# A nanobody against a DUF424 domain-containing protein

The starting design is a 122-residue nanobody that sits against a DUF424 domain-containing protein from Candidatus Micrarchaeota. All structures and binding effects described here are computed, and none is measured.

Target sequence: MSLYLKVHENKEGRVIAVCDGDLIGKVLTDGNAHMDLDRYRGFYVGKEVEDGEVKKELTTFSSINMVGKHAVGIALEMGLANKQDVMYIKNIPYIQIYKI

Starting design: QVQLQESGGGLVQAGGSLRLSCAASGNTSSYNFMGWYRQAPGKEREFVAGIARVGVAYYADSVKGRFTISRDNAKNTVYLQMNSLKPEDTAVYYCAVGPYASDYYNPDYLYWGQGTQVTVSS

Predicted starting complex, target first:
Amino acid sequence: MSLYLKVHENKEGRVIAVCDGDLIGKVLTDGNAHMDLDRYRGFYVGKEVEDGEVKKELTTFSSINMVGKHAVGIALEMGLANKQDVMYIKNIPYIQIYKI
Amino acid sequence: QVQLQESGGGLVQAGGSLRLSCAASGNTSSYNFMGWYRQAPGKEREFVAGIARVGVAYYADSVKGRFTISRDNAKNTVYLQMNSLKPEDTAVYYCAVGPYASDYYNPDYLYWGQGTQVTVSS
Repeated sequence: MSLYLKVHENKEGRVIAVCDGDLIGKVLTDGNAHMDLDRYRGFYVGKEVEDGEVKKELTTFSSINMVGKHAVGIALEMGLANKQDVMYIKNIPYIQIYKI
Repeated sequence: QVQLQESGGGLVQAGGSLRLSCAASGNTSSYNFMGWYRQAPGKEREFVAGIARVGVAYYADSVKGRFTISRDNAKNTVYLQMNSLKPEDTAVYYCAVGPYASDYYNPDYLYWGQGTQVTVSS
């Protein structure tokens, strides 16, 4: 399963975006929540990568933003988040982690 | 700290449209959530719509289907497209930002803009 990774680095911080490849282009709706991964593909689509490259990039961050079972699973495996931090839309997990 | 710059309010006839904008600057972790609240005269401030940096958006029942929230993460700007406006949408609209997507439940943790008046005539 492919992953997309984009690192947004500027004077305000290092923001990491990771998304499962099969979710790009989808619009997810669940009650009053919406996630438009077509409109926001530019936030996530940088480079198609393997797990190892994602793990390397997640060692330094101001903010991590992840959508999808595979992407979120990497953060959980690395101990960067707990299951209680994971949120869901249409049974798709997503998380937002930041460093103080 | 966070600085917020709102724009886009005004007077419009019922059925019309307006687009609100709010640009954020400062500590990037302080505006992971960006959203809009409104307050009509004599009423409590109420949630309208919000969007997290991850891309998930939330809407109040009263505006669902008529309003669309979006954000441009490169410009750190949140937008509220308001269509099919009704006189009951008349209020001061406030941009609000905070560090967590769940902060719309806890307005005490949000940073607030100065507000922009939206007036919908019948």

Residues are numbered sequentially along each chain, without an antibody numbering scheme.

The binder's CDR2 loop makes most of the contacts. Its A57 and Y59 form backbone hydrogen bonds with target H34 and N32, while its V54, V56 and Y58 gather around target Y94 and its R53 rests against target F43. Nearby framework residues add hydrogen bonds. At the edges, binder T28 in CDR1 meets target E12, and binder Y100 in CDR3 meets target Y98.

Each variant is built on, and compared with, the best design so far, called the working design. All mutations are in the binder.

## The CDR2 turn and its surroundings

What happens with T to N at position 28 in CDR1, together with V to I at position 56 in CDR2? The pair is predicted to be neutral and is not kept. Asparagine lies against target E12 as threonine did. Isoleucine retains valine's contacts with target M35 and Y94 and also reaches I89, so this hydrophobic patch seems to have room for a slightly longer side chain of similar shape.

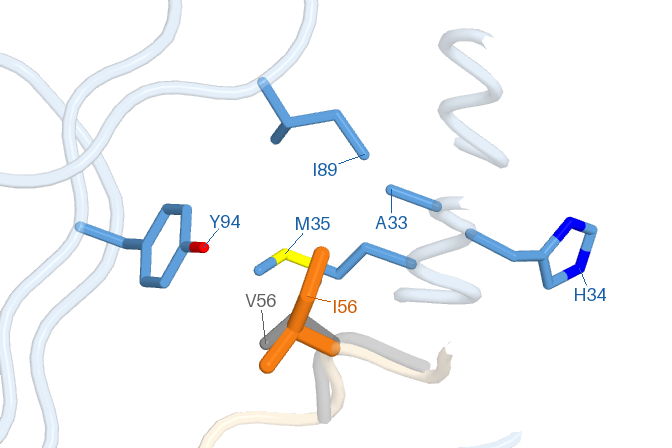
V to I at position 56 beside target M35, I89 and Y94, with the old side chain gray, the new one orange and target residues blue. Throughout, dashed lines are the polar contacts of just the one model drawn; the text follows the consensus of the predictions, so the two can differ.

How does G to R at position 55 in CDR2 fare? Predicted affinity decreases sharply. The glycine only grazes target H34, M35 and D36, yet the arginine variant has no reliable modelled placement. The loop may need glycine's backbone freedom, or lack space for a side chain.

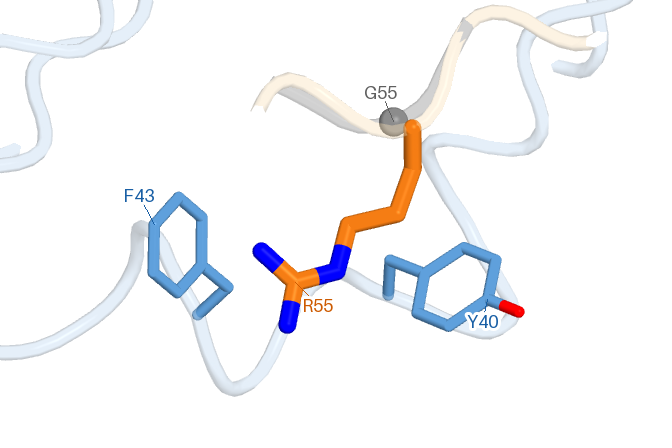
G to R at position 55, with target Y40 and F43.

What about V to A at the neighbouring position 54? The variant is predicted to bind much more weakly. Valine nestles against target N65 and Y94 while its backbone hydrogen-bonds to Y44. With alanine, no dependable complex emerges, suggesting that valine's extra methyl groups fill space that matters.

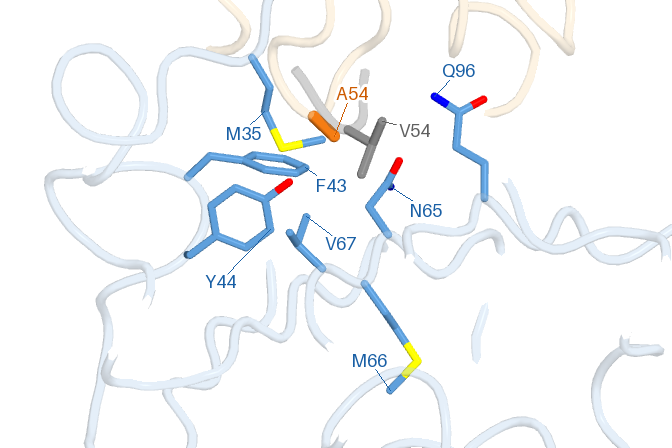
V to A at position 54, with target M35, Y44, N65 and Q96.

What follows from combining R to N at position 53 with G to L at position 55? The variant comes out far behind in the prediction. Arginine lay against target F43 and glycine skirted H34 to D36, but the new arrangement is too uncertain to read. Losing glycine could be enough, although the two effects cannot be separated.

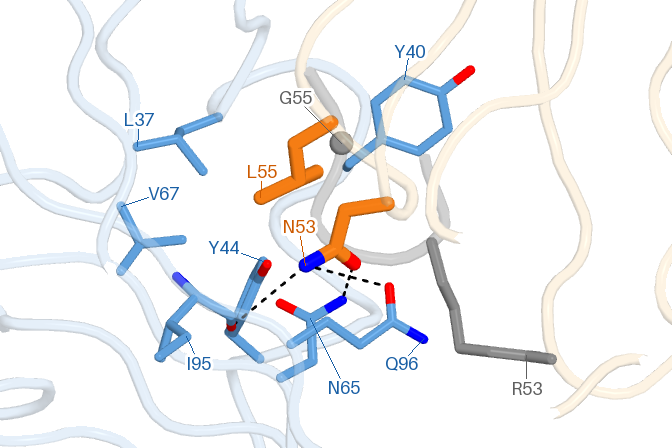
R to N at position 53 and G to L at position 55, with target L37, Y40, Y44 and N65.

## CDR3 and the CDR2 contact face

What does P to L at position 107 in CDR3 do? Predicted affinity increases, and this variant becomes the working design. Neither residue touches the target consistently, and binder Y100 loses its contact with target Y98, so the contacts do not explain the gain. Removing proline's rigid ring may let the loop settle differently.

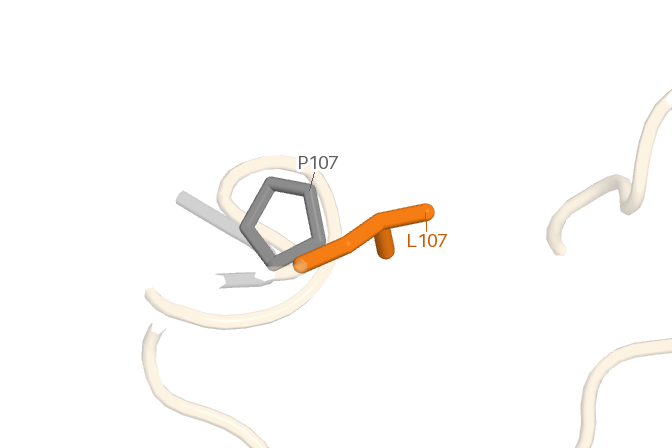
P to L at position 107, with no target residue close enough to draw.

How does the charge reversal R to D at position 53 compare? It is predicted to be neutral and is left out. In the working design, arginine forms a salt bridge with target E12, hydrogen-bonds to S63 and lies against F43 and N65. Aspartate keeps only the backbone hydrogen bond to target Y40. Elsewhere, some contacts with target N32 and Y40 fade, but binder V54 gains a backbone hydrogen bond to target N65 and binder Y100 regains target Y98. These shifts may offset the losses, and positive charge appears dispensable here.

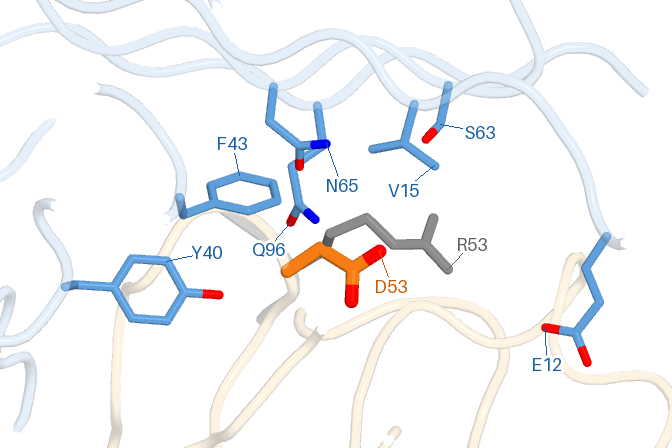
R to D at position 53, with target E12, Y40, F43, S63 and N65.

What is the effect of V to Y at position 56? It is predicted to be strongly deleterious. Valine fits against target M35 and Y94, whereas the tyrosine variant finds no convincing position on the target. An aromatic ring is probably too bulky for this spot.

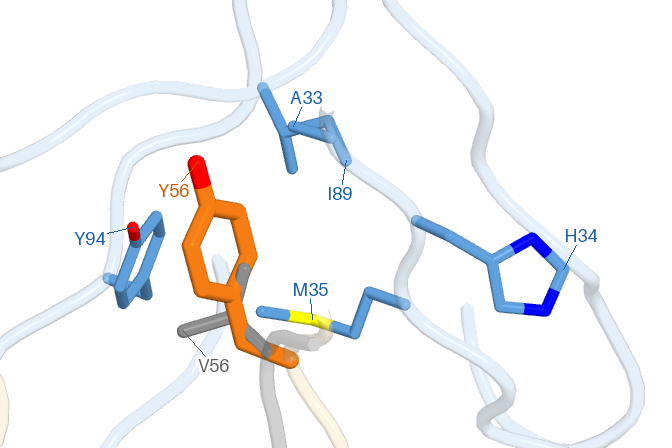
V to Y at position 56, with target M35, I89 and Y94.

And G to D at position 55? The variant is predicted to bind far more weakly. Glycine's light contact with target H34, M35 and Y40 gives way to an unresolved binding mode. Positive, hydrophobic and negative replacements have all fared badly, pointing to a need for glycine itself.

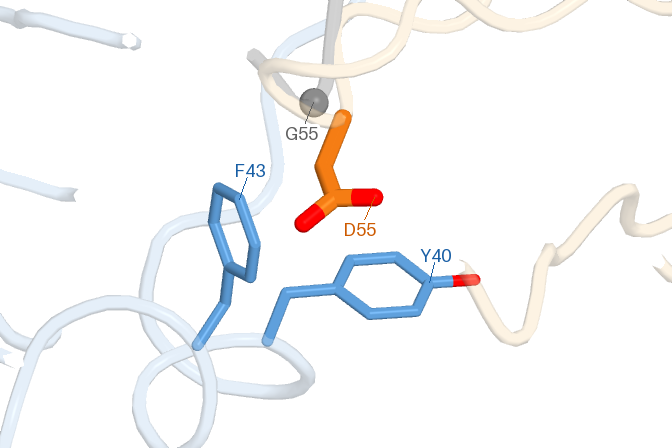
G to D at position 55, with target Y40 and F43.

What comes of Y to F at position 58 in CDR2, paired with Y to D at position 105 in CDR3? The variant comes out ahead in the prediction, and both mutations join L107 in the working design. Phenylalanine keeps the ring against target A33 but lacks the hydroxyl that hydrogen-bonded to Y94, so that bond looks expendable. Position 105 makes no lasting target contact before or after, while binder Y100 returns to target Y98. Neither mutation can be credited alone.

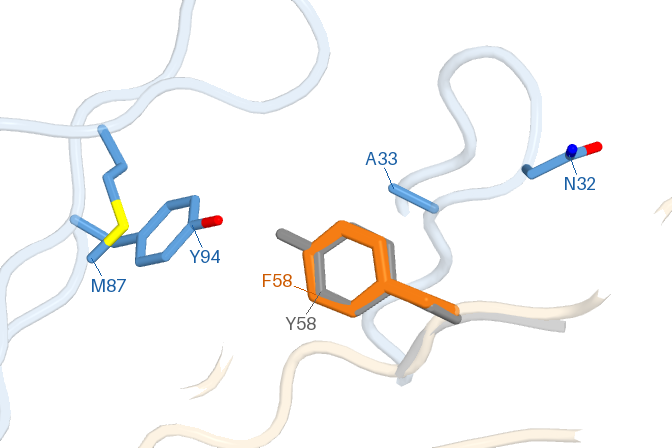
Y to F at position 58, with target N32, A33, M87 and Y94.

## CDR1 and the rim of the interface

How does Y to L at position 31 in CDR1 perform? Predicted affinity decreases, and tyrosine stays. Neither side chain has a persistent target contact, leaving the loss unexplained. The ring might help support the loop.

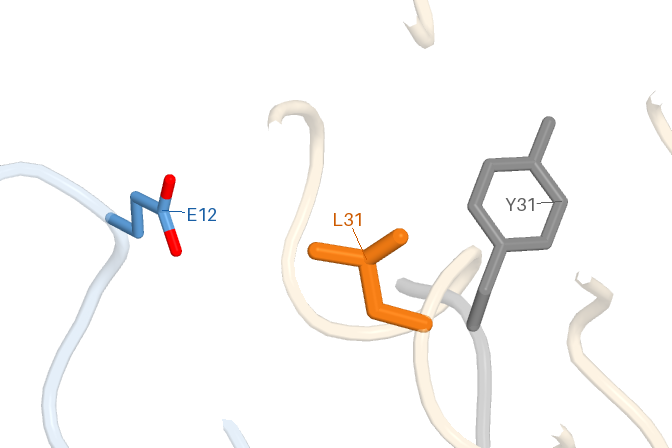
Y to L at position 31, with target E12.

What happens with Y to K at position 109 in CDR3? The variant falls far behind in the prediction. Tyrosine has no stable contact with the target, yet with lysine the complex cannot be modelled reliably. One possibility is that the ring holds CDR3 against the nanobody's body, a job poorly suited to a flexible, charged chain.

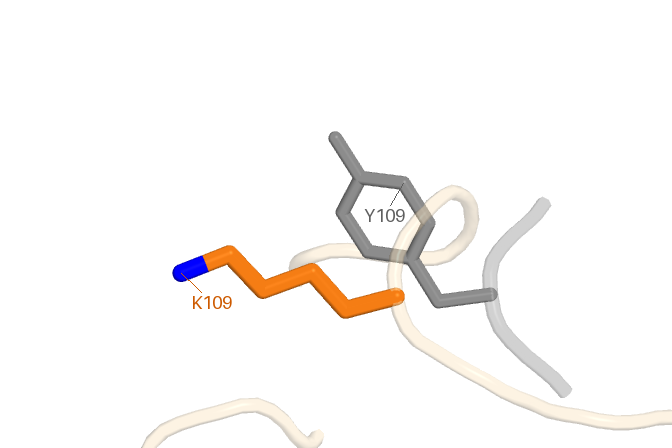
Y to K at position 109, with no target residue close enough to draw.

What does S to R at position 29 in CDR1 bring? Predicted affinity is about the same, so serine remains. Serine sits against target E12 and hydrogen-bonds to its backbone. Arginine instead reaches the target's C-terminus, bonding to the backbone of K99 and touching I100, apparently an even trade.

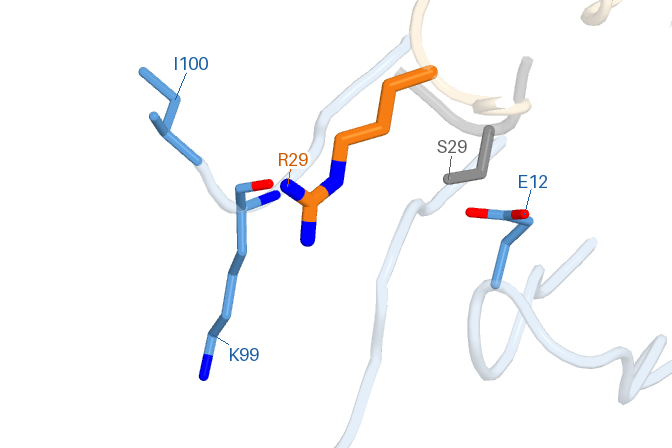
S to R at position 29, with target E12, K99 and I100.

How does N to T at position 32 in CDR1 turn out? The variant is predicted to bind more weakly. Asparagine hydrogen-bonds to target Q96 and leans on Y98, while the shorter threonine hardly reaches either. New hydrogen bonds from binder R53 and V54 to target Q96, and from R53 to target S63, do not seem to compensate.

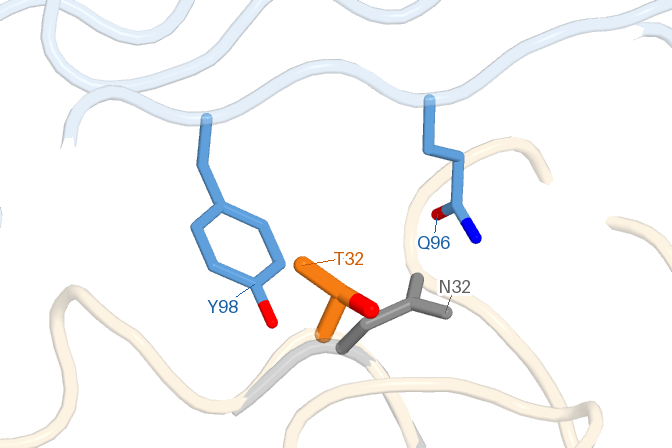
N to T at position 32, with target Q96 and Y98.

## Where CDR1 and CDR2 meet the target's strands

What is the result of R to G at position 53? It is predicted to be deleterious. The backbone hydrogen bond to target Y40 survives, but contacts with F43 and N65 vanish. Binder T28 and Y59 also lose hydrogen bonds, though V54 gains one to target N65. Aspartate lost those side-chain contacts too without a predicted cost, so glycine's added flexibility may be the problem.

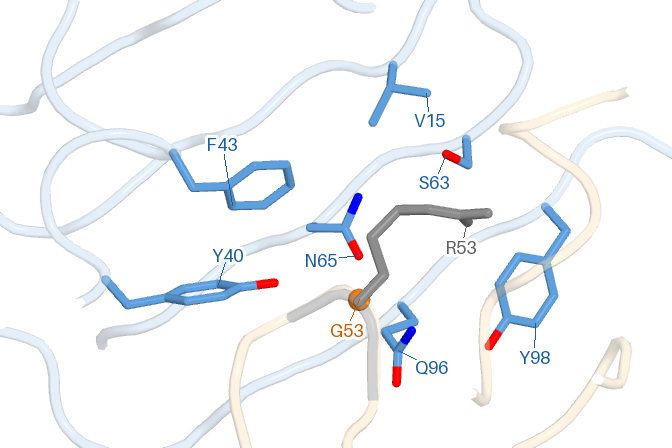
R to G at position 53, with target Y40, F43 and N65.

What about S to K at position 29? This mutation is predicted to be neutral and is not adopted. Lysine only brushes target E12, and both serine's hydrogen bond and that of binder T28 to this residue disappear. These bonds seem to contribute little, and a nearby positive charge brings no evident reward.

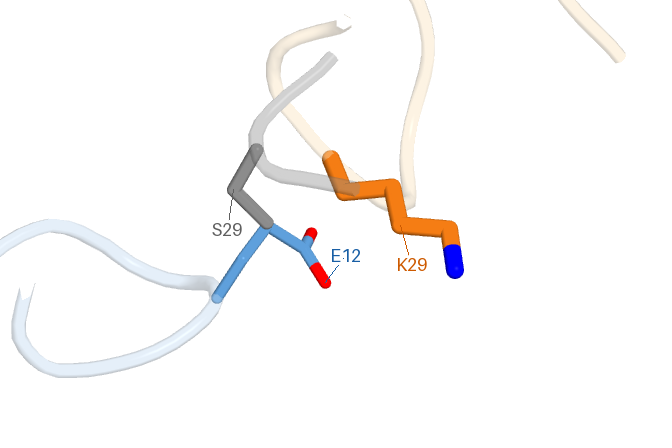
S to K at position 29 near target E12, with the old binder laid onto the new pose.

How does R to I at position 53 compare? Predicted affinity drops steeply. Arginine lies along target F43 and N65, with its backbone bonded to Y40, but the isoleucine variant has no trustworthy placement. Since both arginine and aspartate are tolerated, the site may prefer a polar side chain that does not branch next to the backbone.

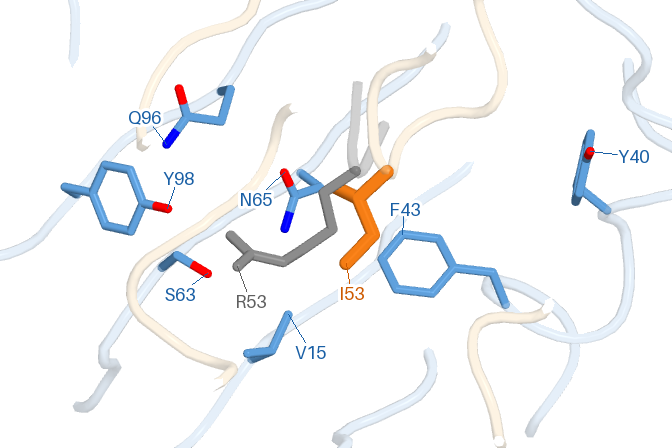
R to I at position 53, with target Y40, F43, S63 and N65.

What does V to L at position 56 do? The variant is predicted to bind much more weakly. Leucine keeps target Y94 but loses M35. The surrounding interface shifts: binder S30, I51 and V54 pick up contacts, while binder N32 and V54 lose contacts with target Q96 and binder R53 loses its bond to target Y40. Isoleucine, the same size, was tolerated, so shape probably matters. Like valine, it branches at the beta carbon, whereas leucine branches farther out.

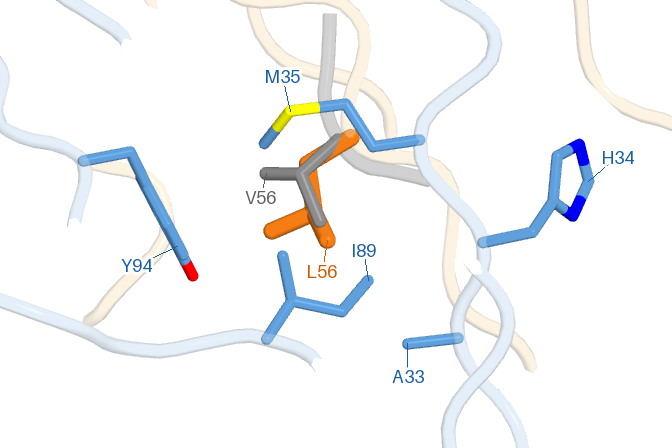
V to L at position 56, with target M35, I89 and Y94.

Where does S to L at position 29 lead? The variant is predicted to bind more tightly and becomes the working design. Leucine gives up serine's hold on target E12 and settles against H8, E9, N10, G13 and V15, on the strands flanking it. Binder N27 gains contact with target E12 and binder R53 with target V15, although binder T28 and N32 lose hydrogen bonds. Covering this surface with a nonpolar side chain plausibly provides what serine, arginine and lysine did not.

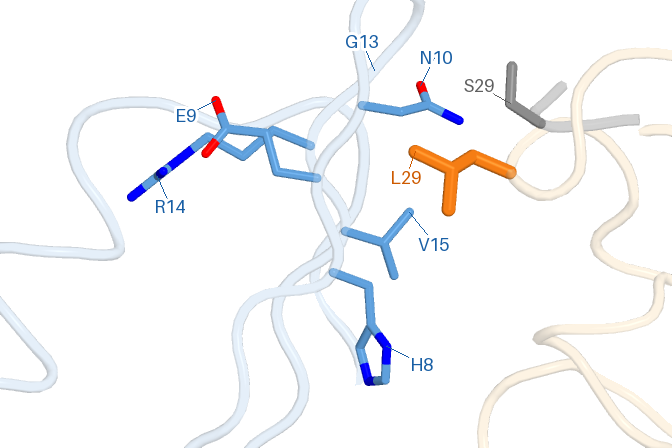
S to L at position 29 beside target H8, E9, N10, G13 and V15, with the old binder laid onto the new pose.

What is the effect of V to S at position 56? It is predicted to be highly deleterious, and valine is retained. Valine rests against target Y94 in the working design, while the serine variant's placement is uncertain. A small polar group likely leaves this hydrophobic patch poorly covered.

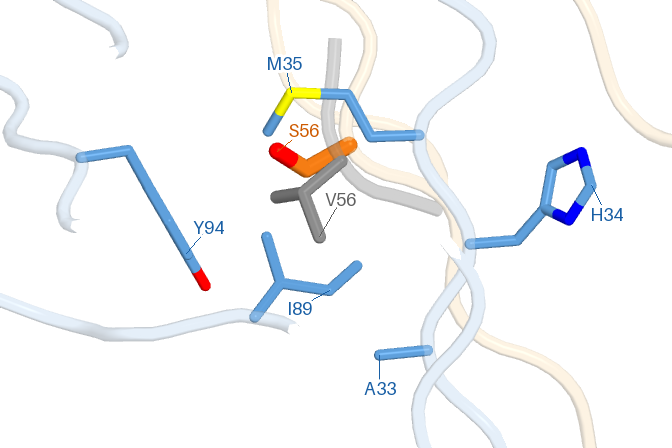
V to S at position 56 near target M35, I89 and Y94, with the variant laid onto the earlier design's pose.

## What the target asks of a binder

The best design overall carries S to L at position 29, Y to F at position 58, Y to D at position 105 and P to L at position 107. It is predicted to bind much more tightly than the starting design, and its interface is modelled with moderate confidence.

Final design: QVQLQESGGGLVQAGGSLRLSCAASGNTLSYNFMGWYRQAPGKEREFVAGIARVGVAFYADSVKGRFTISRDNAKNTVYLQMNSLKPEDTAVYYCAVGPYASDYDNLDYLYWGQGTQVTVSS

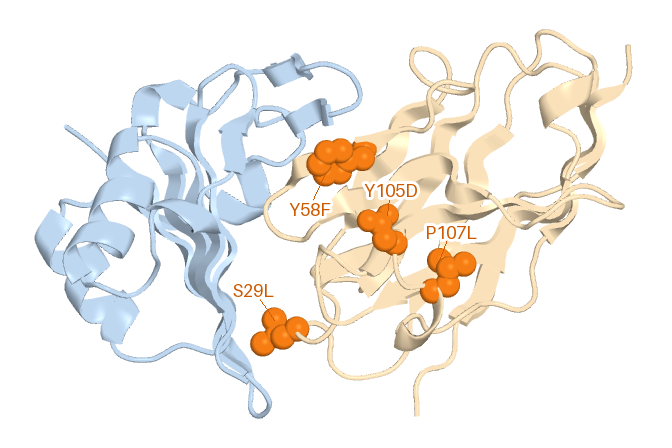
The whole final complex, with the target pale blue, the binder pale orange and side chains that differ from the start as orange spheres.

The predictions favor an interface carried by CDR2, with the backbone of binder positions 57 and 59 paired to target H34 and N32. They call for valine at 54 against target N65, Y94 and Q96, glycine at 55, and a beta-branched hydrophobic residue at 56 beside target Y94. Position 53 accepts polar arginine or aspartate, and the ring at 58 can cover target A33 without a hydroxyl.

In CDR1, they favor leucine at 29 against the target's strands around H8 and V15, tyrosine at 31, and asparagine at 32 beside target Y98. CDR3 appears to matter mostly indirectly, with leucine preferred at 107, tyrosine at 109, and aspartate at 105 supported only alongside F58.

The changes to avoid, on these predictions, are replacing binder G55, shrinking V54, placing glycine or isoleucine at 53, and putting tyrosine, leucine or serine at 56. Threonine at 32 is also disfavored, as is losing the ring at 31 or 109, even though neither tyrosine steadily touches the target.